# Fitting a minibinder to a winged helix-turn-helix regulator

A phenylalanine stands out at this site, on a strand just past a loop bearing a tyrosine, with a helix carrying arginine and lysines nearby. It belongs to the target, a winged helix-turn-helix transcriptional regulator from Bacillota.

Target sequence: MELTKLLKAMSDETRFKILTLLLEHNYCVRGLAKKLDLSEAAVSQHLKILKEAELIVGEKKGYFMHYDVKRDKLHQISSQIEELALIERKTCKPENANCKTSEKTRCHNQKDSSNGYKEGCRHNHGSRHRYKA

Starting minibinder, 70 residues: SMSAAELRRRLEQASYIEERDGKYRIRYVEDNELGIMLDLIYGEDPIFDTRQEAEDARQEMIDLFIERNQ

Predicted starting complex, target first:
């Protein structure tokens, strides 16, 4: 998945700091090295990783070459993380037997947009609205 | 809140053209807050064959800084 590639590139502590710094100012490699207390070689290696992940791009404005953060990629990551958080739990019904661990039977409440609170397993737990998030 | 004209004047004072070995580059005044910031953002990488090219680049740098950092 493209998300895991992006996350691997930006999850490093140094690379996350680099992204933050570049969003604030278009620091050159030397400036980044000074801000991070790293060698220019180390910074260049991190920038290569970010560039290969398409999180940054080199941009020339007149006589100067800078790196810019691809903000659309940051928005893409945010959107994909939200989608991850919205994955619904699968329902497991005893009669279907598609639960590999049928011995540890746990009935799950089935969400319904109407008055669908007919399943007894749901109400044994579902009468408590304040479950730990 | 500094005007754009005053900021330009200070940027003019924070940078200069250095000649070394027949080449020209933009340098920054080291004990000057704007000079330190210019060095961190722009660095020393553009090296020019003529003083005029270096001066043109320096003016473009000042324009870019003002545009971005008012």
């Amino acid at each position: 998945m493209e998300l895991t590639k992006l996350l691997k590139a930006m999850s490093d502590e140094t690379r996350f700091k680099i992204l933050t710094l570049l969003l604030e100012h278009n620091y050159c490699v030397r400036g980044l090295a000074k801000k991070l207390d790293l060698s220019e070689a180390a910074v260049s290696q991190h920038l290569k990783i970010l560039k290969e992940a398409e999180l940054i791009v080199g941009e020339k404005k007149g006589y100067f070459m800078h790196y810019d953060v691809k903000r659309d990629k940051l928005h893409q990551i945010s959107s994909q993380i939200e989608e991850l958080a919205l994955i619904e739990r699968k329902t497991c019904k005893p009669e279907n037997a598609n639960c590999k661990t049928s011995e540890k039977t746990r009935c799950h409440n089935q969400k319904d947009s109407s008055n669908g609170y007919k399943e007894g397993c749901r109400h044994n737990h579902g009468s408590r609205h304040r479950y730990k998030a | 809140s500094m005007s754009a004209a005053e900021l330009r004047r200070r940027l003019e004072q924070a940078s200069y053209i250095e000649e070394r070995d027949g080449k020209y580059r933009i340098r920054y005044v080291e004990d000057n807050e704007l000079g330190i910031m210019l060095d961190l953002i722009y660095g020393e990488d553009p090296i020019f064959d003529t003083r005029q090219e270096a001066e043109d680049a320096r003016q473009e740098m000042i324009d870019l800084f003002i545009e971005r950092n008012q």

Every structure and every effect on binding described here comes from computation, not from experiment.

At the outset, the binder's helix 2 carries Asp39, Leu40, Ile41 and Tyr42 into the interface, pairing its backbone with target Cys28. The following loop and helix 3 meet the target from Lys61 to Phe64. Each mutant is built on and compared with the baseline, the best design so far.

## 1. L40F, I41H, L64D

Together, L40F, I41H and L64D are predicted to weaken binding greatly. In the baseline, binder Leu40 nestles among target Tyr27, Gly31 and Lys34, Ile41 lies against target His25 and Asn26, and Leu64 leans on target Lys61. The mutant cannot be placed reliably. Disturbing these aliphatic contacts is a plausible cause, but no single mutation can be blamed.

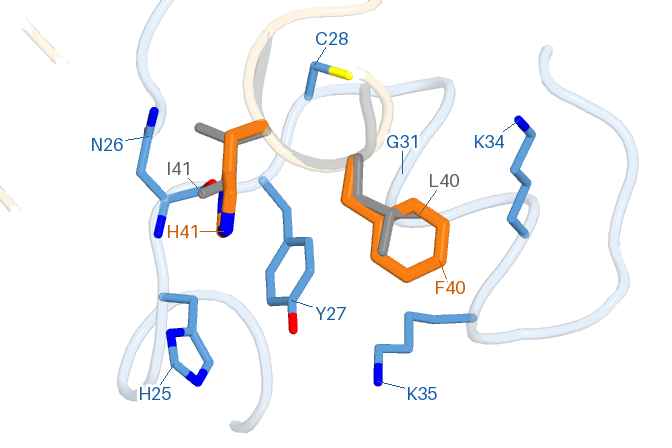
L40F and I41H near target His25, Tyr27 and Lys34, with old side chains gray, new ones orange and target residues blue. Dashes in these pictures mark polar contacts in a single prediction; the text goes by what most predictions agree on, which may be fewer bonds.

## 2. D39F

With D39F, predicted affinity is about the same, and the baseline stands. Binder Asp39 gives up its salt bridge to target Lys34, and the new ring rests against target Arg30 and Lys34. Their long methylene chains offer a nonpolar surface, which may repay the lost charge pair.

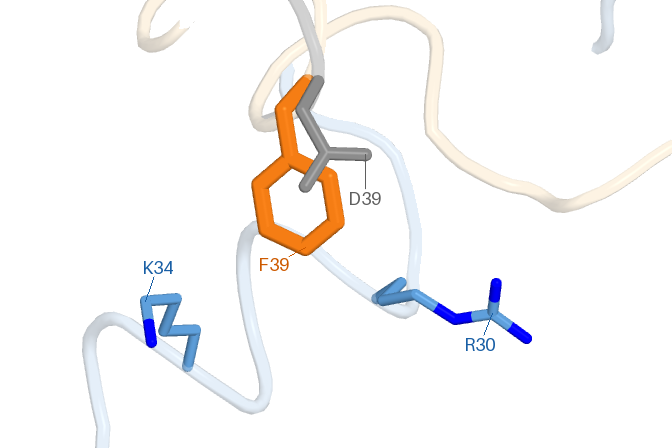
D39F beside target Arg30 and Lys34.

## 3. E44Q

E44Q is predicted to strengthen binding and enters the baseline. Binder Glu44, in the loop after helix 2, only grazes target Arg30. Gln44 settles against target Cys28, Phe64 and Met65, hydrogen bonding to His66 and the Met65 backbone. An amide can donate hydrogen bonds where a carboxylate cannot, which probably opens this niche. Backbone hydrogen bonds also appear from binder Ile41 to target His66 and from binder Gly43 to target Arg30.

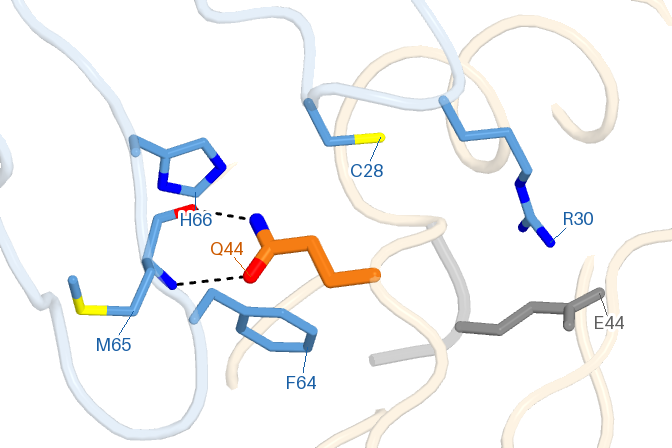
E44Q with target Cys28, Arg30, Phe64, Met65 and His66.

## 4. Y28V, L40K, E60A

The mutant carrying Y28V, L40K and E60A is far less likely to bind, by the model, and has no dependable docking. Binder Tyr28, on strand 2, hardly reaches target Arg30. Lys40 would put a positive charge beside target Lys34, while Ala60 removes the helix 3 side chain that bonds to the backbone of target Tyr63. Any of these changes could contribute.

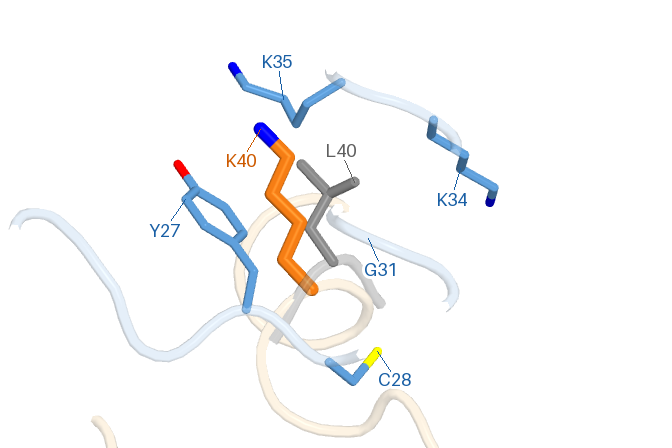
L40K laid onto the baseline pose, near target Tyr27, Gly31 and Lys34.

## 5. D56H, E60R, L64S

Predicted affinity is much lower with D56H, E60R and L64S, all in helix 3. In the baseline, binder Asp56 skims target Tyr63, while Glu60 and Leu64 hold the target's Lys61 to Tyr63 segment. No trustworthy complex emerges, but an arginine near target Lys61 and the loss of leucine's nonpolar surface both look unhelpful.

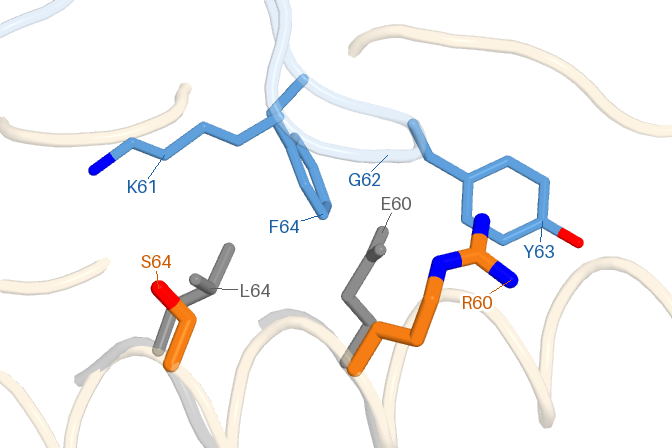
E60R and L64S overlaid on the baseline pose, with target Lys61 through Phe64.

## 6. Q44L

Q44L is predicted to impair binding. Binder Leu44 leaves the niche formed by target Cys28, Phe64 and Met65 and lies against Arg30 instead. The glutamine's hydrogen bonds go, as do the links from binder Ile41 to target His66 and from binder Asp45 to target Arg30. Similar bulk without the polar tip appears insufficient.

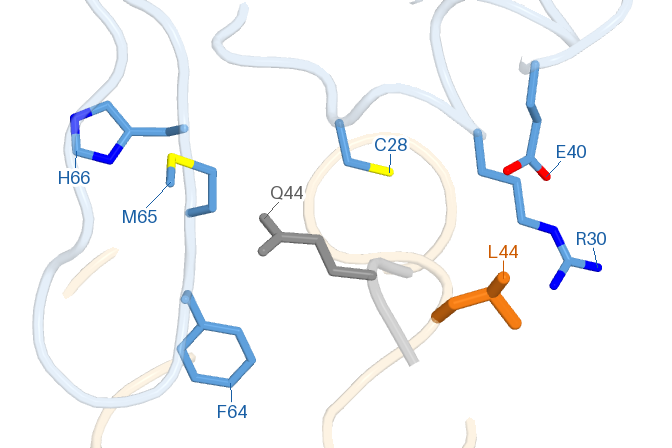
Q44L among target Cys28, Arg30, Phe64, Met65 and His66.

## 7. D39F, L40F, Q44E

Combining D39F, L40F and Q44E makes predicted affinity far lower. Binder Phe39 touches target Arg30 but forfeits the baseline's salt bridges to Arg30 and Lys34. Phe40 keeps the leucine's contacts and adds target Lys35, while Glu44 withdraws from its niche. The reversion undoes the gain of mutant 3 and probably explains part of the drop; the share due to Phe40 is unknown.

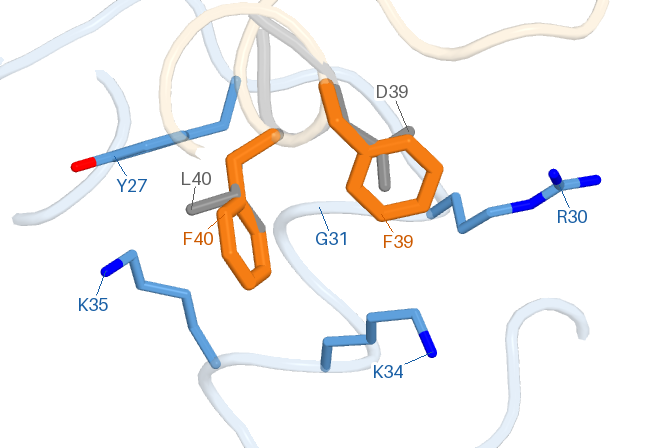
L40F and D39F with target Tyr27, Arg30, Lys34 and Lys35.

## 8. I41K

I41K is predicted to weaken binding severely. Binder Ile41 normally sits against target His25 and Asn26, its backbone bonded to target His66, and with lysine the model finds no convincing arrangement. The likely difficulty is burying a charge where a hydrophobic side chain fits.

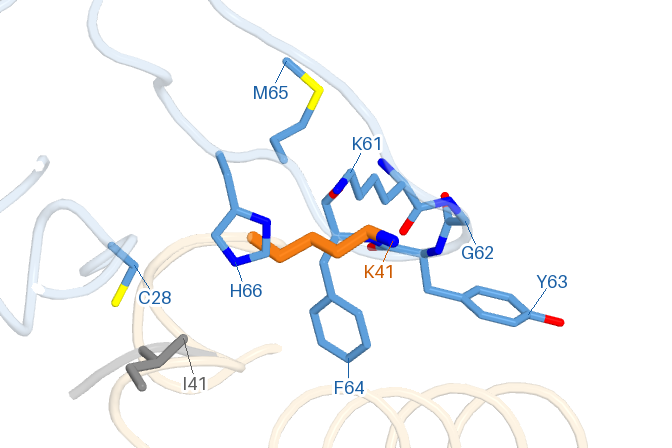
I41K superimposed on the baseline pose, with target Cys28 and Lys61 through His66.

## 9. D39E, E60N, L64F

D39E, E60N and L64F leave predicted affinity essentially unchanged and are not kept. Binder Glu39 preserves the salt bridges to target Arg30 and Lys34. Asn60 touches target Tyr63 without the backbone hydrogen bond, while the binder's new Phe64 covers target Lys61 and Gly62. Added surface contact may offset lost hydrogen bonding.

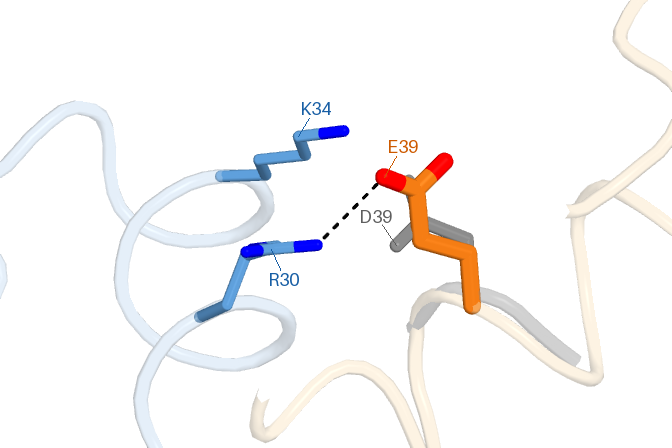
D39E next to target Arg30 and Lys34.

## 10. I41E, A57Q

With I41E and A57Q, the design is much less likely to bind, by the model, and its placement is uncertain. Binder Ala57, in helix 3, lies against target Tyr63, where glutamine may not fit. Glu41 would bring a charge up to target His25 and Asn26. Alongside I41K, this suggests that position 41 dislikes either charge, although I41E is not isolated here.

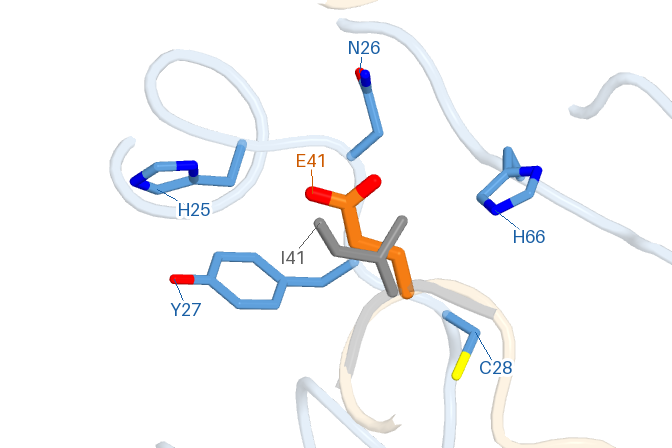
I41E with target His25, Asn26, Tyr27, Cys28 and His66.

## 11. Y42V

Predicted affinity is far lower after Y42V. Binder Tyr42, at the end of helix 2, rests against the rings of target Phe64 and His66. The mutant yields no reliable complex to inspect, but valine is presumably too short to span those rings, and its branched side chain is less suited to a helix.

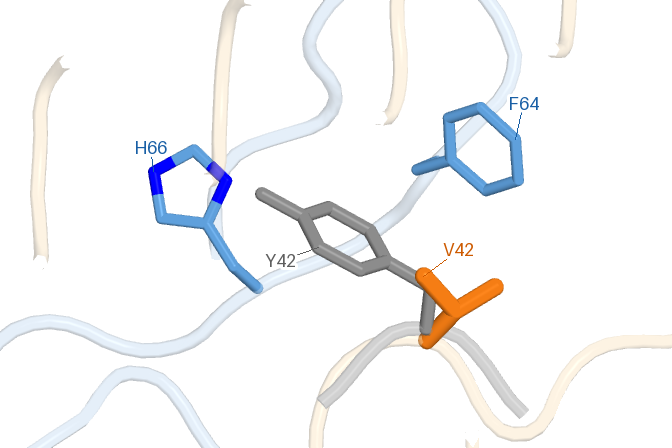
Y42V beside target Phe64 and His66.

## 12. D39M, I41L

D39M and I41L together are predicted to improve binding, and both join Gln44 in the baseline. Binder Met39 lies along target Arg30 and Lys34 in place of the salt bridges. Leu41 retains target His25 and Asn26 and also reaches Tyr27, and binder Tyr42 gains a hydrogen bond to target Asn26. A closer nonpolar fit seems likely, though the credit cannot be divided.

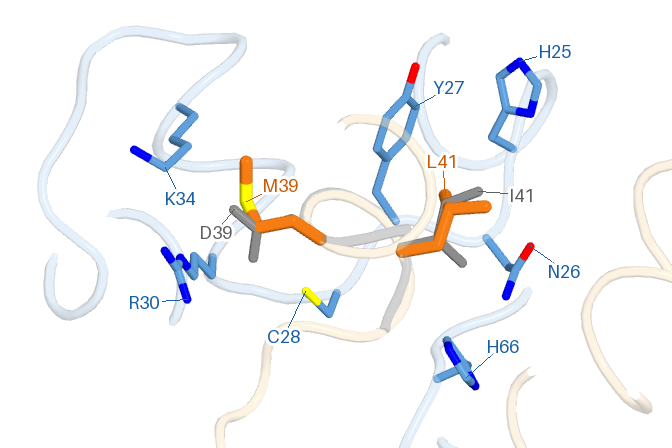
I41L and D39M with target His25, Asn26, Tyr27, Arg30 and Lys34.

## 13. E60K

E60K is predicted to weaken binding. Binder Glu60 hydrogen bonds to the backbone of target Gly62 and Tyr63, whereas Lys60 finds no lasting partner. Lysine cannot accept bonds from backbone amides, and target Lys61 may also repel it.

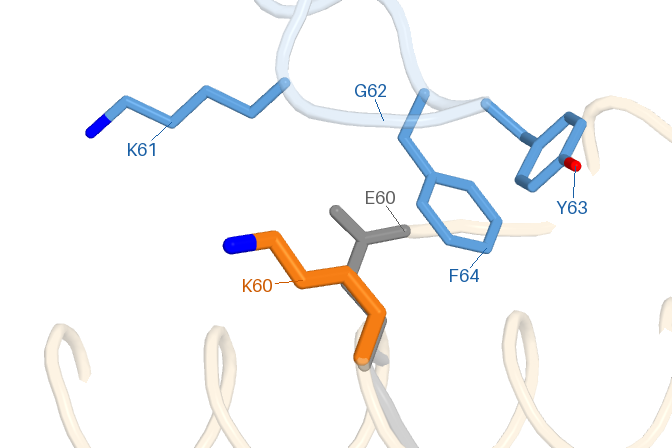
E60K near target Lys61, Gly62, Tyr63 and Phe64.

## 14. M39A, Y42W, G43E

The combination of M39A, Y42W and G43E is predicted to impair binding heavily, leaving no credible bound structure. Binder Ala39 would offer little to target Arg30 and Lys34. Trp42 may be too large for the space by target Phe64 and His66, and Glu43 adds a side chain where the loop passes target Cys28. These possibilities cannot be separated.

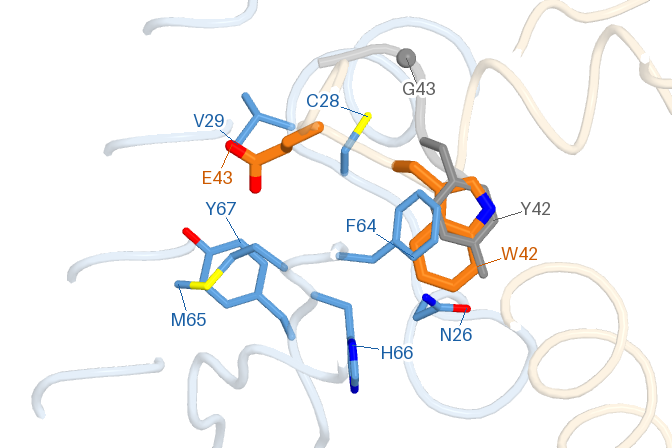
Y42W and G43E with target Asn26, Cys28, Phe64 and His66.

## 15. I26F, D56P, E67Q

I26F, D56P and E67Q make the design less likely to bind, by the model. On the binder's strand 2, Phe26 meets target Phe64, which isoleucine only brushes. Binder positions 56 and 67 have no persistent target contact before or after, yet binder Glu60 loses its hold on target Gly62 and Tyr63. Proline one turn earlier may distort helix 3.

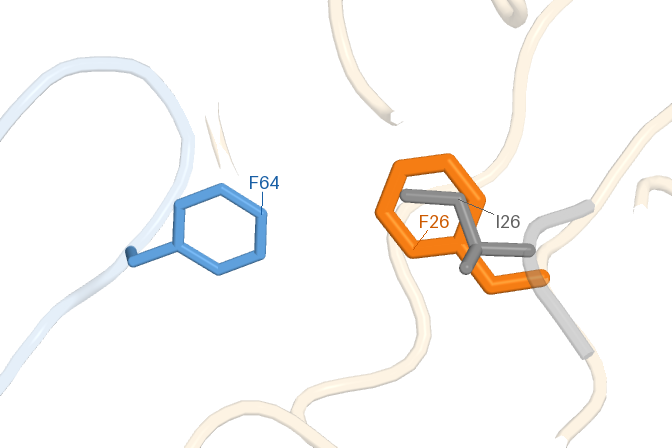
I26F beside target Phe64.

## 16. M39E, Q44E, L64F

Predicted affinity holds roughly level with M39E, Q44E and L64F, so the baseline stays. Binder Glu39 pairs with target Lys34, and Glu44 bonds to the backbone of target Val29 instead of Met65. The binder's Phe64 extends beyond target Lys61 to target Phe64 and His66. These contacts may compensate for losing Gln44, so the cost of glutamate seems to depend on its company.

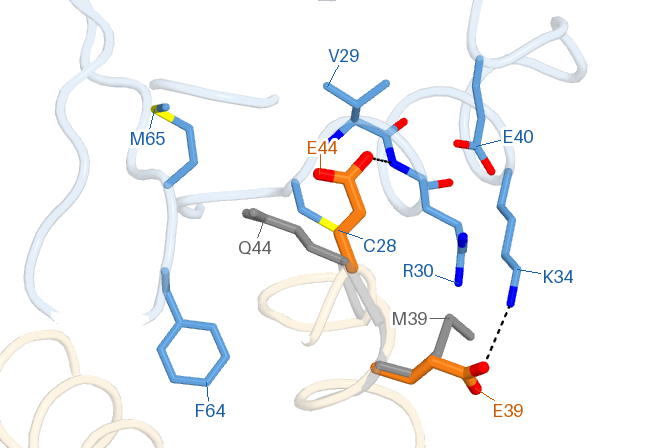
Q44E and M39E with target Cys28, Val29, Lys34 and Met65.

## 17. P46L, E60Q, R68E

Predicted affinity is higher with P46L, E60Q and R68E, and all three are carried forward. In the binder's loop, Leu46 covers target Tyr63 and Phe64, where proline scarcely reaches the latter. Gln60 keeps the bond to the target's Tyr63 backbone. Near the end of helix 3, Glu68 trades arginine's salt bridge with target Asp68 for one with target Lys61 and hydrogen bonds to target Asn26. Both nonpolar contact and charge pairing could contribute.

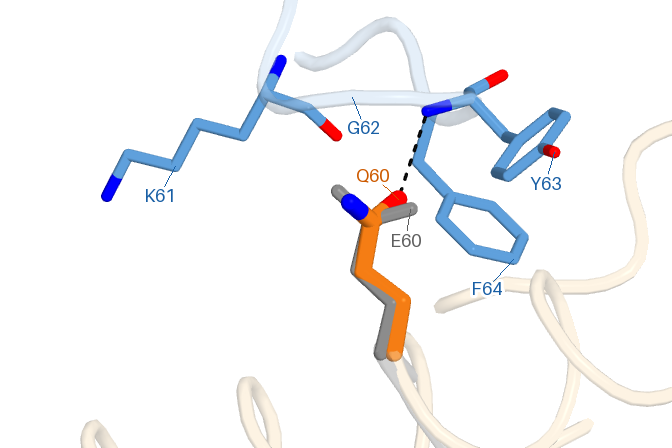
E60Q near target Lys61, Gly62, Tyr63 and Phe64.

## 18. G43K, E68K

G43K with E68K is predicted to impair binding. Binder Gly43 makes a backbone hydrogen bond to target Arg30, whereas Lys43 presses a like charge against it. Binder Lys68 pairs with target Asp68 but abandons target Lys61 and Asn26. Binder Met39 and Gln44 also lose touch with target Lys34 and Cys28, respectively, suggesting that the loop is nudged aside.

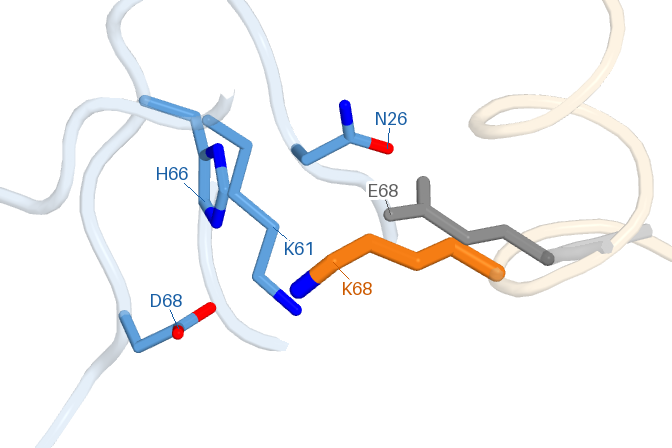
E68K with target Asn26, Lys61, His66 and Asp68.

## The final design

The best design is mutant 17, which carries D39M, I41L, E44Q, P46L, E60Q and R68E. Its predicted affinity is far higher than that of the starting design, and its interface is modelled with confidence.

Final sequence: SMSAAELRRRLEQASYIEERDGKYRIRYVEDNELGIMLMLLYGQDLIFDTRQEAEDARQQMIDLFIEENQ

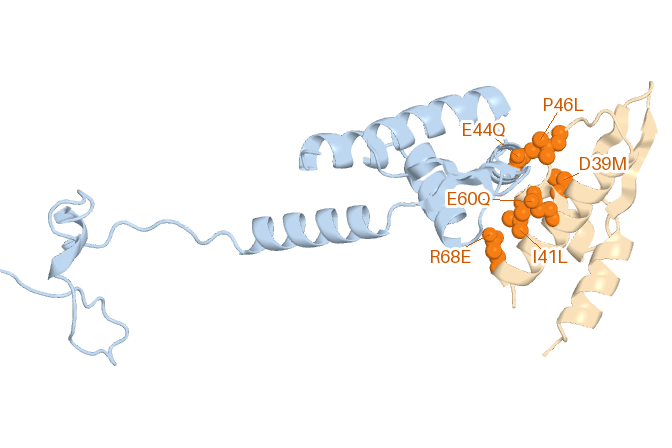
The final complex, with the target pale blue, the binder pale orange and side chains that differ from the start as orange spheres.

## What this target wants

The predictions favor a hydrophobic core on the binder's helix 2: Leu40 against target Tyr27, Gly31 and Lys34, with its backbone paired to Cys28; an aliphatic residue at 41; and Tyr42 against target Phe64 and His66. Binder position 39 is more permissive, accepting acidic or sizeable nonpolar side chains.

In the binder's loop, they favor glycine at 43 and glutamine at 44, whose amide reaches the backbone of target Met65. Binder Leu46, Phe48, Ala57 and Met61 surround target Tyr63 and Phe64, although 48 and 61 are never varied. Helix 3 does best with a hydrogen bond acceptor at 60, a nonpolar residue at 64 and glutamate at 68 facing target Lys61. The support for Leu46 and Glu68 comes only from combined mutations.

The clearest things to avoid, by the model, are lysine at binder positions 41 or 60, valine at 42 and leucine at 44, each tested alone. Combined mutants also caution against proline within helix 3 and added positive charge near target Arg30, Lys34 or Lys61.